The starting design was an antibody Fv that sat against the LexA repressor using loops from both its heavy and light chains. All structures and outcomes described here were computed, so each statement about binding is a prediction from a modeled interface and not a measurement.

Target: MQQLSPREADILEVIRTSIDAGVVPSVREICARLGIKSTSTVHRYLTSLQEKGYILREDNLNRSIRLPHSEVTRVPVVGTVAAGQPILAEEVIEDYLPVALHGDAKELFALRVRGDSMINVGIFDGDLIVARRCETARNGEIVVALVDDEATVKRFYKENGGYRLQPENDAMEPIYTDHVVVLGRVAALYREF

Starting design, numbered sequentially along each chain: VH: EVQLVQSGAEVKKPGASVKVSCKASGYTFTDYTIHWVRQAPGQGLEWIGGIILELNSKYYRRKFQGRVTMTADTSTSTVYMELSSLRSEDTAVYYCARRPIFEGSSSPVFGYWGQGTLVTVSS VL: DVQVTQSPSSLSASVGDRVTITCRSSQSVYESNGKYFSSWYLHKPGKAPQLLIYDASTRASGVPDRFSGSGSGTDFTLTISSLQPEDFATYYCLQLIKKLWTFGQGTKVEIK

This is the structural model for those sequences.
């Protein structure tokens, strides 16, 4: 591994600390934290860090910085999922998300949360959740399930010969069904501000 | 009964770090978000951030971004808040808090609180 | 950045008085199905804060009937209908705005 200058090390630490906190930093945020006046100066250091193998990024994407040597996994971000369509079909994948989760990356997918059904847990509209693919769940687990051909995030309960999908929102009623298609169990939350 | 018991007072020099603990009991530790709130002398309450334990997911107020880290140890039912690069204005009482459970409601507000931990940053 | 301002910053009142504290935010408080994520806390020196009101108007368990909350959008109010000696404290509103929790600056209520 190539040696880092003091400035390169400072920038890399900001990146590592931010990613550990679940936030991919922007160039402007790096400038602010380190007191660097010019964004072009930070871009130059990011290019150097990338050439030295300490980070990865997409040049045309904001907040694209990733860590190459960690157990960071590129998890497919899926769009609308329909009944009978594979969850990881190429047509459903909209992007990829770097996450620090253990296990096989092929067993993970991410979904953009729509709506308020899980706000008591602290999952808000527009959050990005990461799920482990599975067809079953234990009572009380937070799952991604298909209901009327749409993905929804709920707590899963198997009760009285059927299923209850419980929202974590005081104003919402549970969904009771004899049949549920579980797509995965929620394992992580990523939030942009 | 729900309890949040925090670590004892700390005295630190500017530039150091502090790690405050919050030990939870009386409930299923991973089912609840823990929030951190502070109060500097003569100031009001200030929300720092929170950790969703079930999802090991953290979110912080922007002014603390890069200086605060929240972690948990499920084997001891303990949440930690570490604040680095301490300044004199970080002198405050630090609280952990959790949402209440009321009949028919689990609103994500701060119903249970730790006793507070005084952190003093002085040269 | 979000601003949450309480009025007044302090007040002095007698036992039995009606006290009103307002909380105004620069942006609308998070709302789901008509419930605003606005809450009120009582804080006494040397003690942890105590939840009084949540969801703008719902009294927390064990909180006396003299405490009530109201409001919507950006404007919220805590009312103490008949002030008691134990109500000497500093009061804070807490608003959920753009996925962040923001306290008002506090209102100190002094008895007599």
């Amino acid at each position: 591994m190539q040696q880092l200058s003091p400035r390169e090390a400072d920038i890399l630490e900001v990146i590592r600390t931010s990613i550990d906190a679940g936030v991919v930093p922007s160039v402007r945020e790096i400038c602010a934290r380190l007191g660097i006046k010019s964004t072009s100066t930070v871009h130059r250091y990011l290019t150097s860090l990338q050439e030295k193998g300490y980070i990865l990024r997409e040049d045309n994407l904001n907040r694209s910085i990733r860590l190459p040597h960690s157990e960071v996994t590129r998890v497919p971000v899926v769009g609308t999922v329909a009944a009978g369509q594979p969850i990881l079909a190429e047509e459903v994948i909209e992007d990829y998300l770097p996450v620090a989760l253990h296990g096989d990356a092929k067993e993970l997918f991410a979904l953009r949360v729509r709506g308020d059904s899980m706000i008591n847990v602290g999952i808000f509209d527009g959050d990005l959740i990461v799920a482990r693919r599975c067809e079953t769940a234990r009572n009380g687990e937070i799952v991604v399930a298909l209901v009327d051909d749409e993905a929804t995030v709920k707590r899963f309960y198997k009760e009285n010969g059927g299923y209850r999908l419980q929202p974590e929102n005081d104003a919402m009623e549970p969904i009771y069904t004899d049949h549920v298609v579980v797509l995965g169990r929620v394992a992580a939350l990523y939030r942009e501000f | 009964e729900v309890q949040l018991v925090q670590s004892g007072a700390e005295v630190k020099k500017p530039g150091a770090s502090v790690k405050v603990s919050c030990k939870a009991s009386g409930y299923t530790f991973t089912d609840y978000t823990i929030h951190w709130v502070r109060q500097a002398p003569g100031q009001g309450l200030e929300w720092i951030g929170g950790i969703i334990l079930e999802l090991n997911s953290k979110y912080y107020r922007r002014k603390f971004q890069g200086r605060v880290t929240m972690t948990a140890d499920t084997s001891t039912s303990t949440v930690y808040m570490e604040l680095s690069s301490l300044r004199s204005e970080d002198t405050a009482v630090y609280y952990c808090a959790r949402r209440p459970i009321f009949e028919g409601s689990s609103s994500p507000v701060f119903g249970y609180w730790g006793q507070g931990t005084l952190v003093t940053v002085s040269s | 950045d979000v601003q949450v301002t309480q009025s007044p910053s302090s007040l002095s009142a007698s036992v039995g008085d009606r006290v009103t504290i307002t909380c105004r935010s620069s942006q609308s408080v998070y709302e789901s199905n008509g419930k605003y994520f606005s809450s009120w806390y009582l804080h006494k020196p040397g003690k942890a804060p105590q939840l009084l009101i949540y969801d703008a108007s719902t009294r927390a368990s064990g909180v006396p009937d003299r405490f009530s909350g109201s409001g919507s959008g950006t404007d919220f109010t805590l009312t103490i209908s008949s002030l008691q000696p134990e109500d000497f404290a500093t009061y804070y509103c807490l608003q959920l705005i753009k996925k962040l929790w923001t306290f008002g600056q506090g209102t100190k209520v002094e008895i007599k």

In CDR-H2, heavy-chain E54 formed a salt bridge with target R155, while heavy-chain L55 lay against target I123, V186 and A188. CDR-H3 reached target N120 and D170. Light-chain Y30 and S32 hydrogen-bonded to target D116, and CDR-L3 covered target F124 and F193. Each new design was made from, and compared with, the best one so far, called the parent.

Per the model, heavy-chain E54V+S57L probably impaired recognition of the target severely. In the parent, E54 had paired with target R155 and S57 had hydrogen-bonded to the backbone of target L189. Neither hydrophobic replacement can make those bonds, a plausible cause, although the complex could not be modeled reliably.

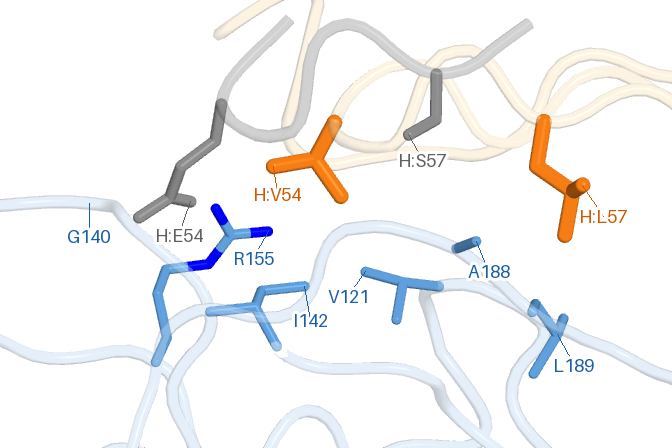
Heavy-chain E54V+S57L near target I142, R155 and L189, with old side chains in gray, new ones in orange and target residues in blue. Throughout, dashed lines are the polar contacts of just the one model drawn; the text counts only contacts that most of the models share.

Heavy-chain E54I+S106Q was expected to weaken binding sharply. Isoleucine again removed the charge facing target R155, while glutamine enlarged a CDR-H3 serine that had rested against target N120 and bonded through its backbone to target D170. No dependable structure emerged to separate their effects.

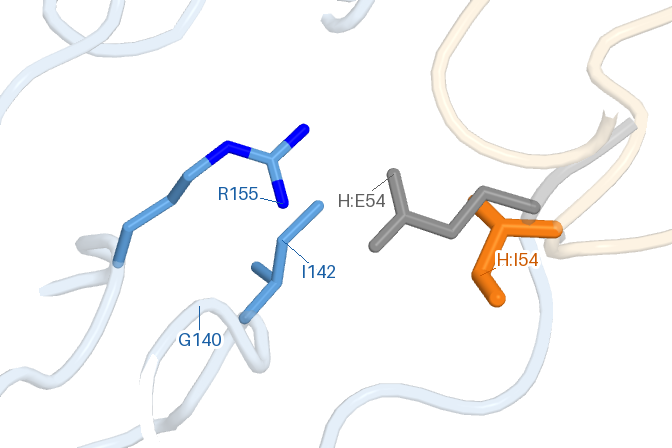
Heavy-chain E54I, laid onto the parent's pose, near target G140, I142 and R155.

Our model estimated that heavy-chain E54W + light-chain K35H greatly diminished binding. The design's placement was uncertain, but K35 in CDR-L1 had made no stable target contact. Suspicion therefore fell on tryptophan, which put uncharged bulk where the salt bridge had been.

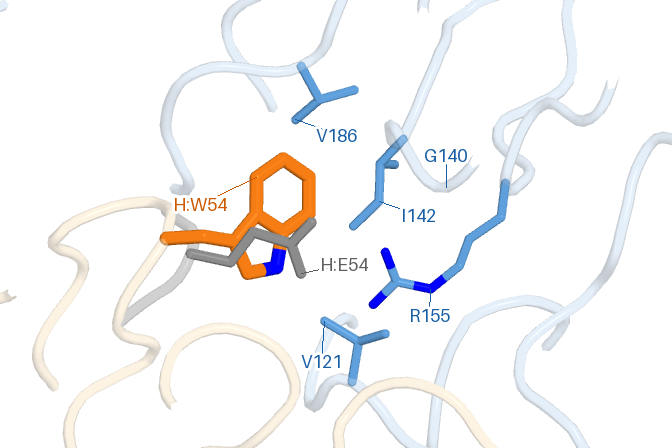
Heavy-chain E54W, laid onto the parent's pose, near target I142, R155 and V186.

Once heavy-chain S105R + light-chain S32M was introduced, the predicted interaction weakened drastically. S105 had hydrogen-bonded to target D170, and S32 to target D116 and N169. Arginine might seem suited to this acidic surface, but no convincing bound arrangement was found. Both long side chains may have fitted poorly where small hydroxyls had served.

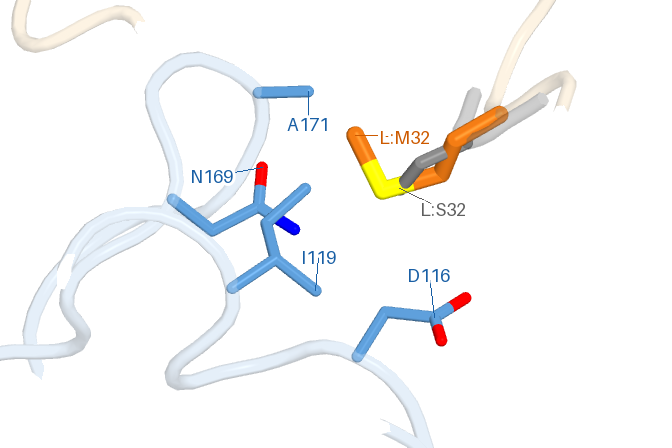
Light-chain S32M beside target D116, I119, N169 and A171.

Computed scoring placed heavy-chain D31S+P108L above the parent. In CDR-H3, proline had leaned on target N120, whereas leucine reached target F124, a good hydrophobic partner. Position 31 in CDR-H1 only grazed target R155 before and after. The leucine offered the likelier explanation, though neither mutation was tested alone. Both were carried forward.

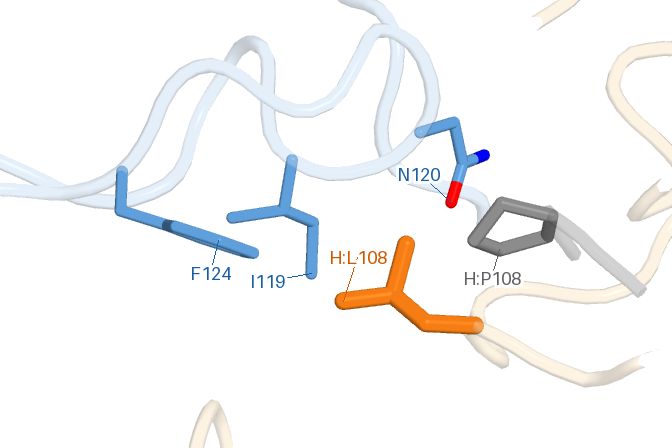
Heavy-chain P108L beside target I119, N120 and F124.

Per the model, heavy-chain R99G + light-chain S32Y probably impaired recognition badly. Glycine gave up the arginine's slight contact with target N120. Tyrosine spread over target D116, I119 and N169 but lost the serine's hydrogen bond to that aspartate. The antibody shifted, and heavy-chain T33 lost its bond to the backbone of target V121. Added packing apparently could not replace these polar contacts.

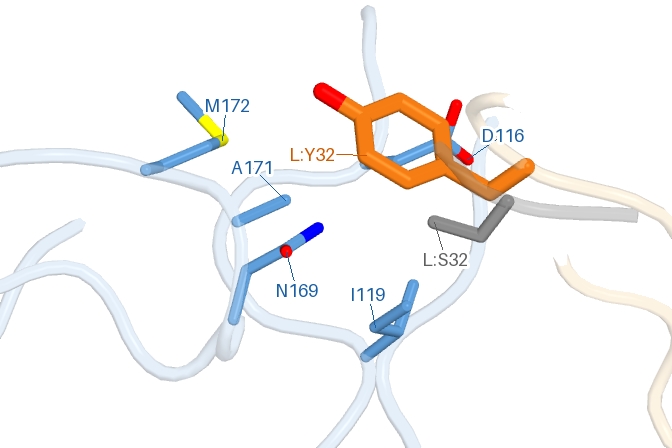
Light-chain S32Y near target D116, I119 and N169, with the parent laid onto the new pose.

Heavy-chain R99K+P100A was expected to improve binding. Where arginine had merely brushed target N120, lysine lay against it, hydrogen-bonded to it and formed a salt bridge with target D170. Alanine made faint contact with that aspartate, which also gained a bond from the backbone of heavy-chain F102. Removing proline may have let CDR-H3 settle while lysine placed its charge more usefully. This design became the parent.

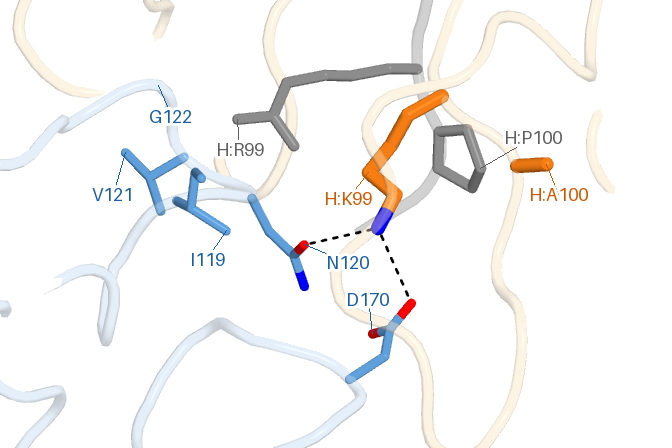
Heavy-chain R99K+P100A near target N120, V121 and D170.

Our model estimated that heavy-chain S106I+L108V diminished binding. Isoleucine stayed as loosely engaged as the serine had been. Leucine had fitted against target I119 and F124, but the shorter valine scarcely reached the former, suggesting that this patch needs length. The hydrogen bonds from heavy-chain K99 to target N120 and heavy-chain F102 to target D170 also disappeared.

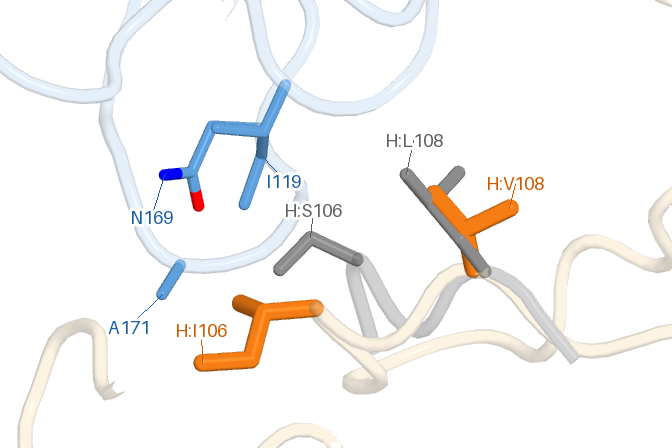
Heavy-chain S106I+L108V near target I119, N169 and A171, with the parent laid onto the new pose.

With heavy-chain E103H+S105F introduced, the modeled interaction weakened. Both original CDR-H3 residues had lightly touched target D170; histidine lost that contact, while phenylalanine pressed a nonpolar ring against the charged residue. The antibody moved, and heavy-chain Y32, T33 and I52 lost contacts with target N120 and V121, perhaps outweighing hydrogen bonds gained elsewhere.

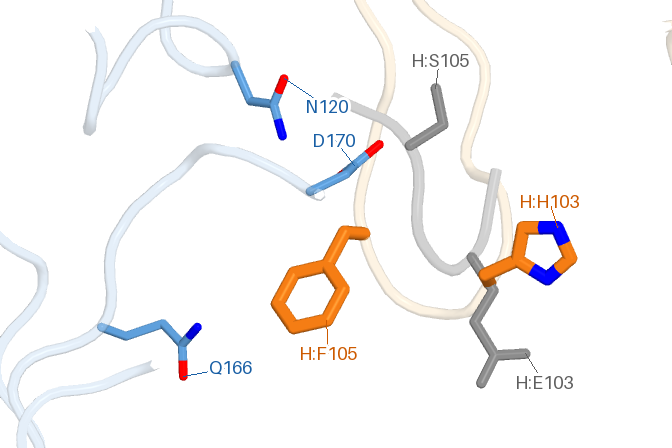
Heavy-chain E103H+S105F near target N120, Q166 and D170, with the parent laid onto the new pose.

Scoring of light-chain Y30L+N33H put its predicted binding about level with the parent's. Leucine surrendered the tyrosine's hydrogen bond to target D116 but kept contact with target F124 and added target I119. Histidine settled against target A171 and M172, where asparagine had only skimmed the former. Gains and losses in the shifted complex seemed to cancel, and the parent was retained.

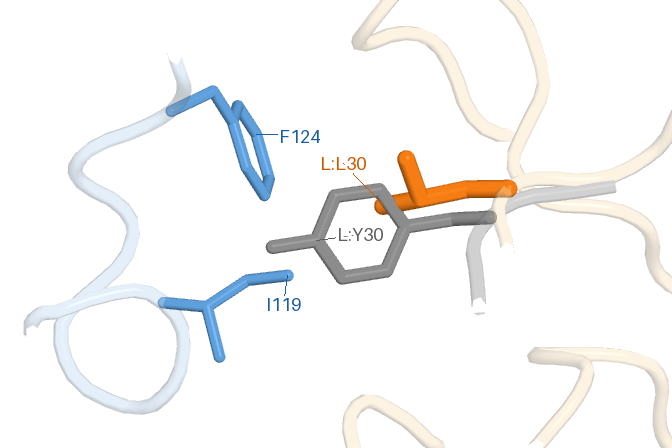
Light-chain Y30L near target I119 and F124, with the parent laid onto the new pose.

Per the model, heavy-chain I101L + light-chain L96H probably impaired recognition greatly. Heavy-chain position 101 remained at the fringe of target D170. In CDR-L3, however, leucine had rested on target F124, and the more polar histidine found no lasting contact. Light-chain Y30 also let go of that ring, pointing to lost hydrophobic packing as the likely cost.

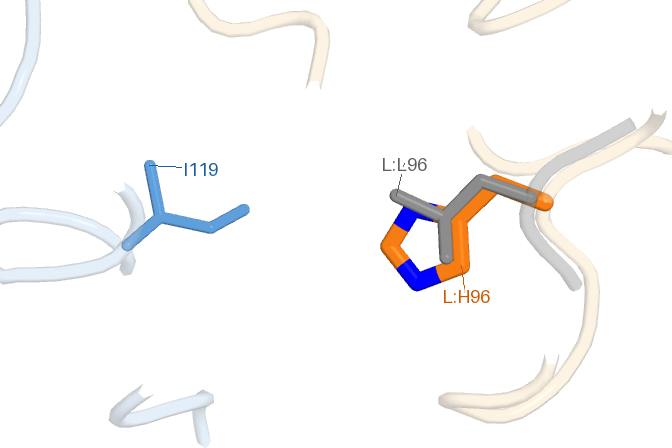
Light-chain L96H near target I119, with the parent laid onto the new pose.

Heavy-chain T30S+G104P was expected to weaken binding. Direct contacts explained little: position 30 lost a faint touch on target R155, and position 104 remained marginal to target D170. Proline may have restricted a CDR-H3 shape that glycine allowed. The antibody shifted, again costing heavy-chain Y32, T33 and I52 contacts with target N120 and V121.

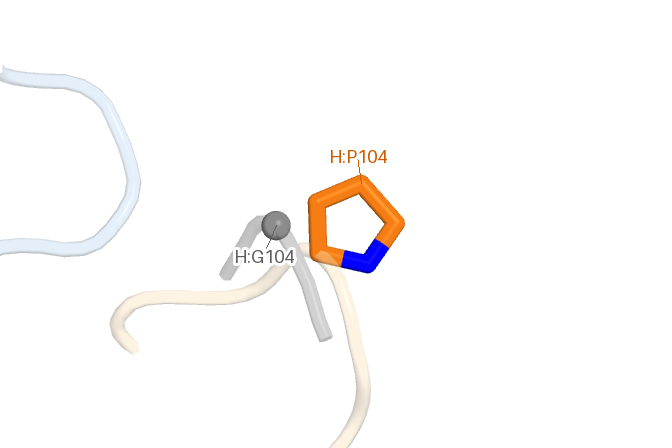
Heavy-chain G104P, with the parent laid onto the new pose and no target residue close enough to draw.

Our model estimated that heavy-chain I101N+L108Y boosted binding. Asparagine turned the isoleucine's glancing contact with target D170 into a hydrogen bond, as suits an amide facing a carboxylate. Tyrosine preserved the leucine's packing against target I119 and F124 with a broader, aromatic surface, and light-chain Y30 gained a bond to the backbone of target D125. Either mutation could have contributed, and both entered the new parent.

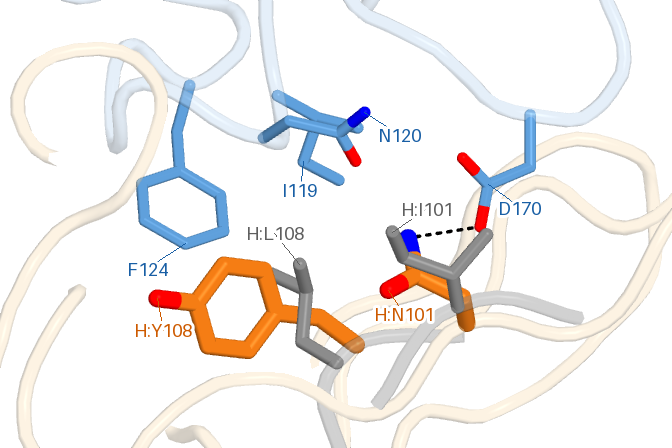
Heavy-chain I101N+L108Y beside target I119, N120, F124 and D170.

Once heavy-chain S106R + light-chain S32R was introduced, the predicted interaction weakened substantially. The formerly peripheral position 106 gained a salt bridge to target D116, while position 32 traded its hydrogen bond to that residue for a salt bridge to target D125. Yet heavy-chain G104 and light-chain Y30 lost their bonds to the backbones of target D170 and D125, respectively, and light-chain K99 left target F124. Complementary charge apparently did not repay the disturbance from two large side chains.

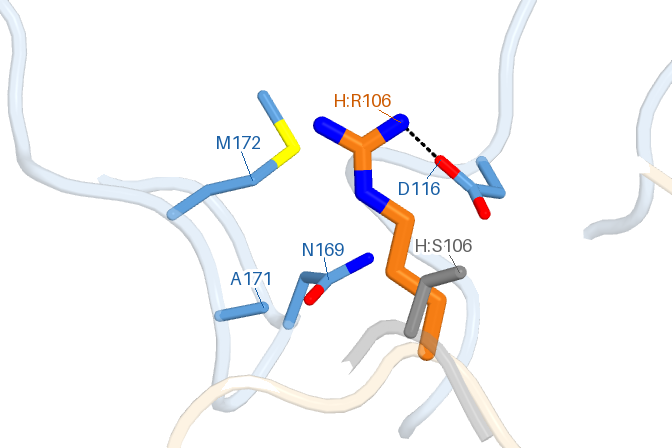
Heavy-chain S106R beside target D116, N169, A171 and M172.

Computed scoring placed heavy-chain I52F+E54F far below the parent. At position 52, phenylalanine kept contact with target L189 and exchanged target V121 for G122 and R191. At 54, it lay against target V121, I123 and I142 but could not form the salt bridge to target R155. Every design replacing this glutamate had fared much worse, suggesting that its charge mattered, although each carried a second mutation.

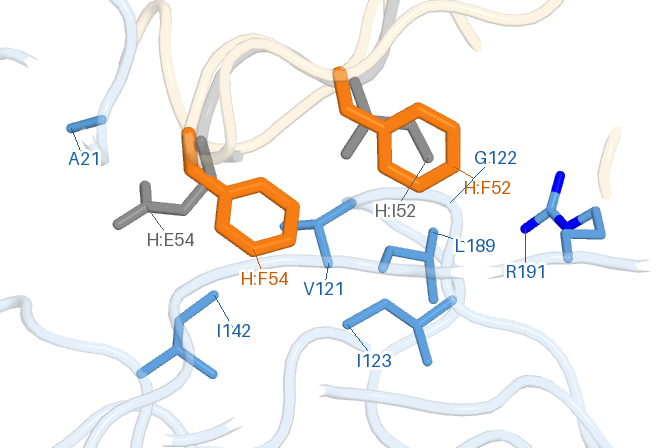
Heavy-chain I52F+E54F near target V121, I123, I142 and L189, with the parent laid onto the new pose.

Per the model, heavy-chain I52F + light-chain S32T probably impaired recognition. Phenylalanine retained the isoleucine's contacts with target V121 and L189 and added target I123. Threonine, despite keeping a hydroxyl, lost the serine's hydrogen bond to target D116. Its extra methyl group may have spoiled the geometry, though a cost from the larger ring could not be excluded.

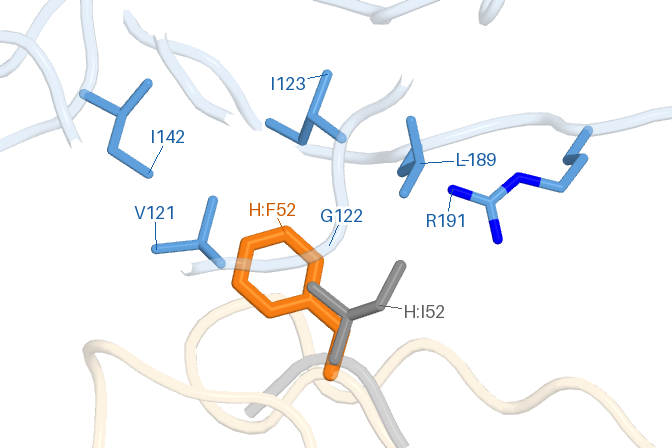
Heavy-chain I52F beside target V121, I123 and L189.

Heavy-chain I52V+K99N was expected to weaken binding. Valine met the same target residues as isoleucine, V121 and L189. Asparagine bonded to the backbone of target N120 but lacked the lysine's reach and charge. Target D170 lost both that salt bridge and its bond to heavy-chain F102, which seemed the likelier cause.

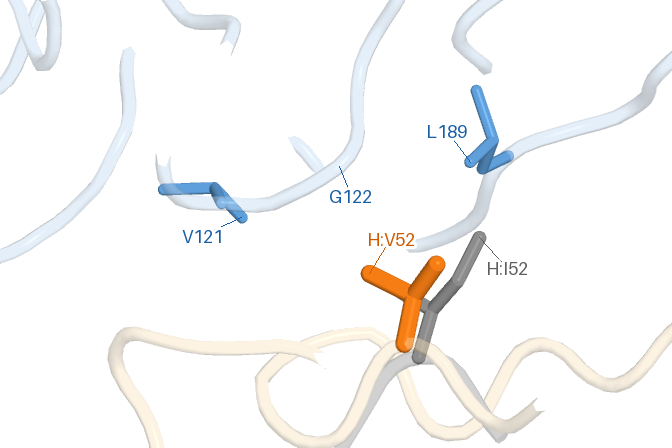
Heavy-chain I52V near target V121, G122 and L189, with the parent laid onto the new pose.

The best design overall carried heavy-chain D31S+R99K+P100A+I101N+P108Y with an unchanged light chain, and it was predicted to bind far better than the start, with a confidently modeled interface.

Final design: VH: EVQLVQSGAEVKKPGASVKVSCKASGYTFTSYTIHWVRQAPGQGLEWIGGIILELNSKYYRRKFQGRVTMTADTSTSTVYMELSSLRSEDTAVYYCARKANFEGSSSYVFGYWGQGTLVTVSS VL: DVQVTQSPSSLSASVGDRVTITCRSSQSVYESNGKYFSSWYLHKPGKAPQLLIYDASTRASGVPDRFSGSGSGTDFTLTISSLQPEDFATYYCLQLIKKLWTFGQGTKVEIK

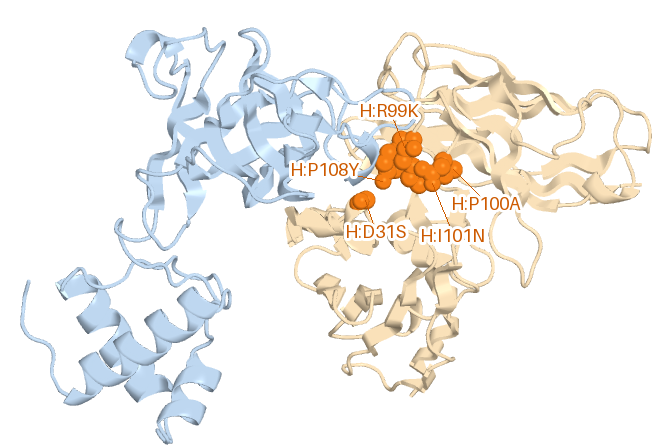
The final complex, with the target in pale blue, the antibody in pale orange and side chains that differ from the start as orange spheres.

Against this target, the predictions favored well-placed polar groups around a hydrophobic patch. Target N120 and D170 were best served by heavy-chain K99, with its long, positive side chain, supported at the aspartate by the amide of heavy-chain N101 and the CDR-H3 backbone. Target R155 favored an acid at heavy-chain 54, and target D116 a small hydroxyl at light-chain 32. The patch at target I119 and F124 suited tyrosine or leucine at heavy-chain 108 and leucine at light-chain 96, while target V121 and L189 suited isoleucine at heavy-chain 52.

Because mutations came in pairs, these preferences remain inferences. The predictions argued against hydrophobic replacements for heavy-chain E54, anything larger than serine at light-chain 32, histidine at light-chain 96, short side chains at heavy-chain 99 or 108, and proline or bulk at heavy-chain 104 to 106. They favored new contacts that left the key salt bridges and hydrophobic packing in place.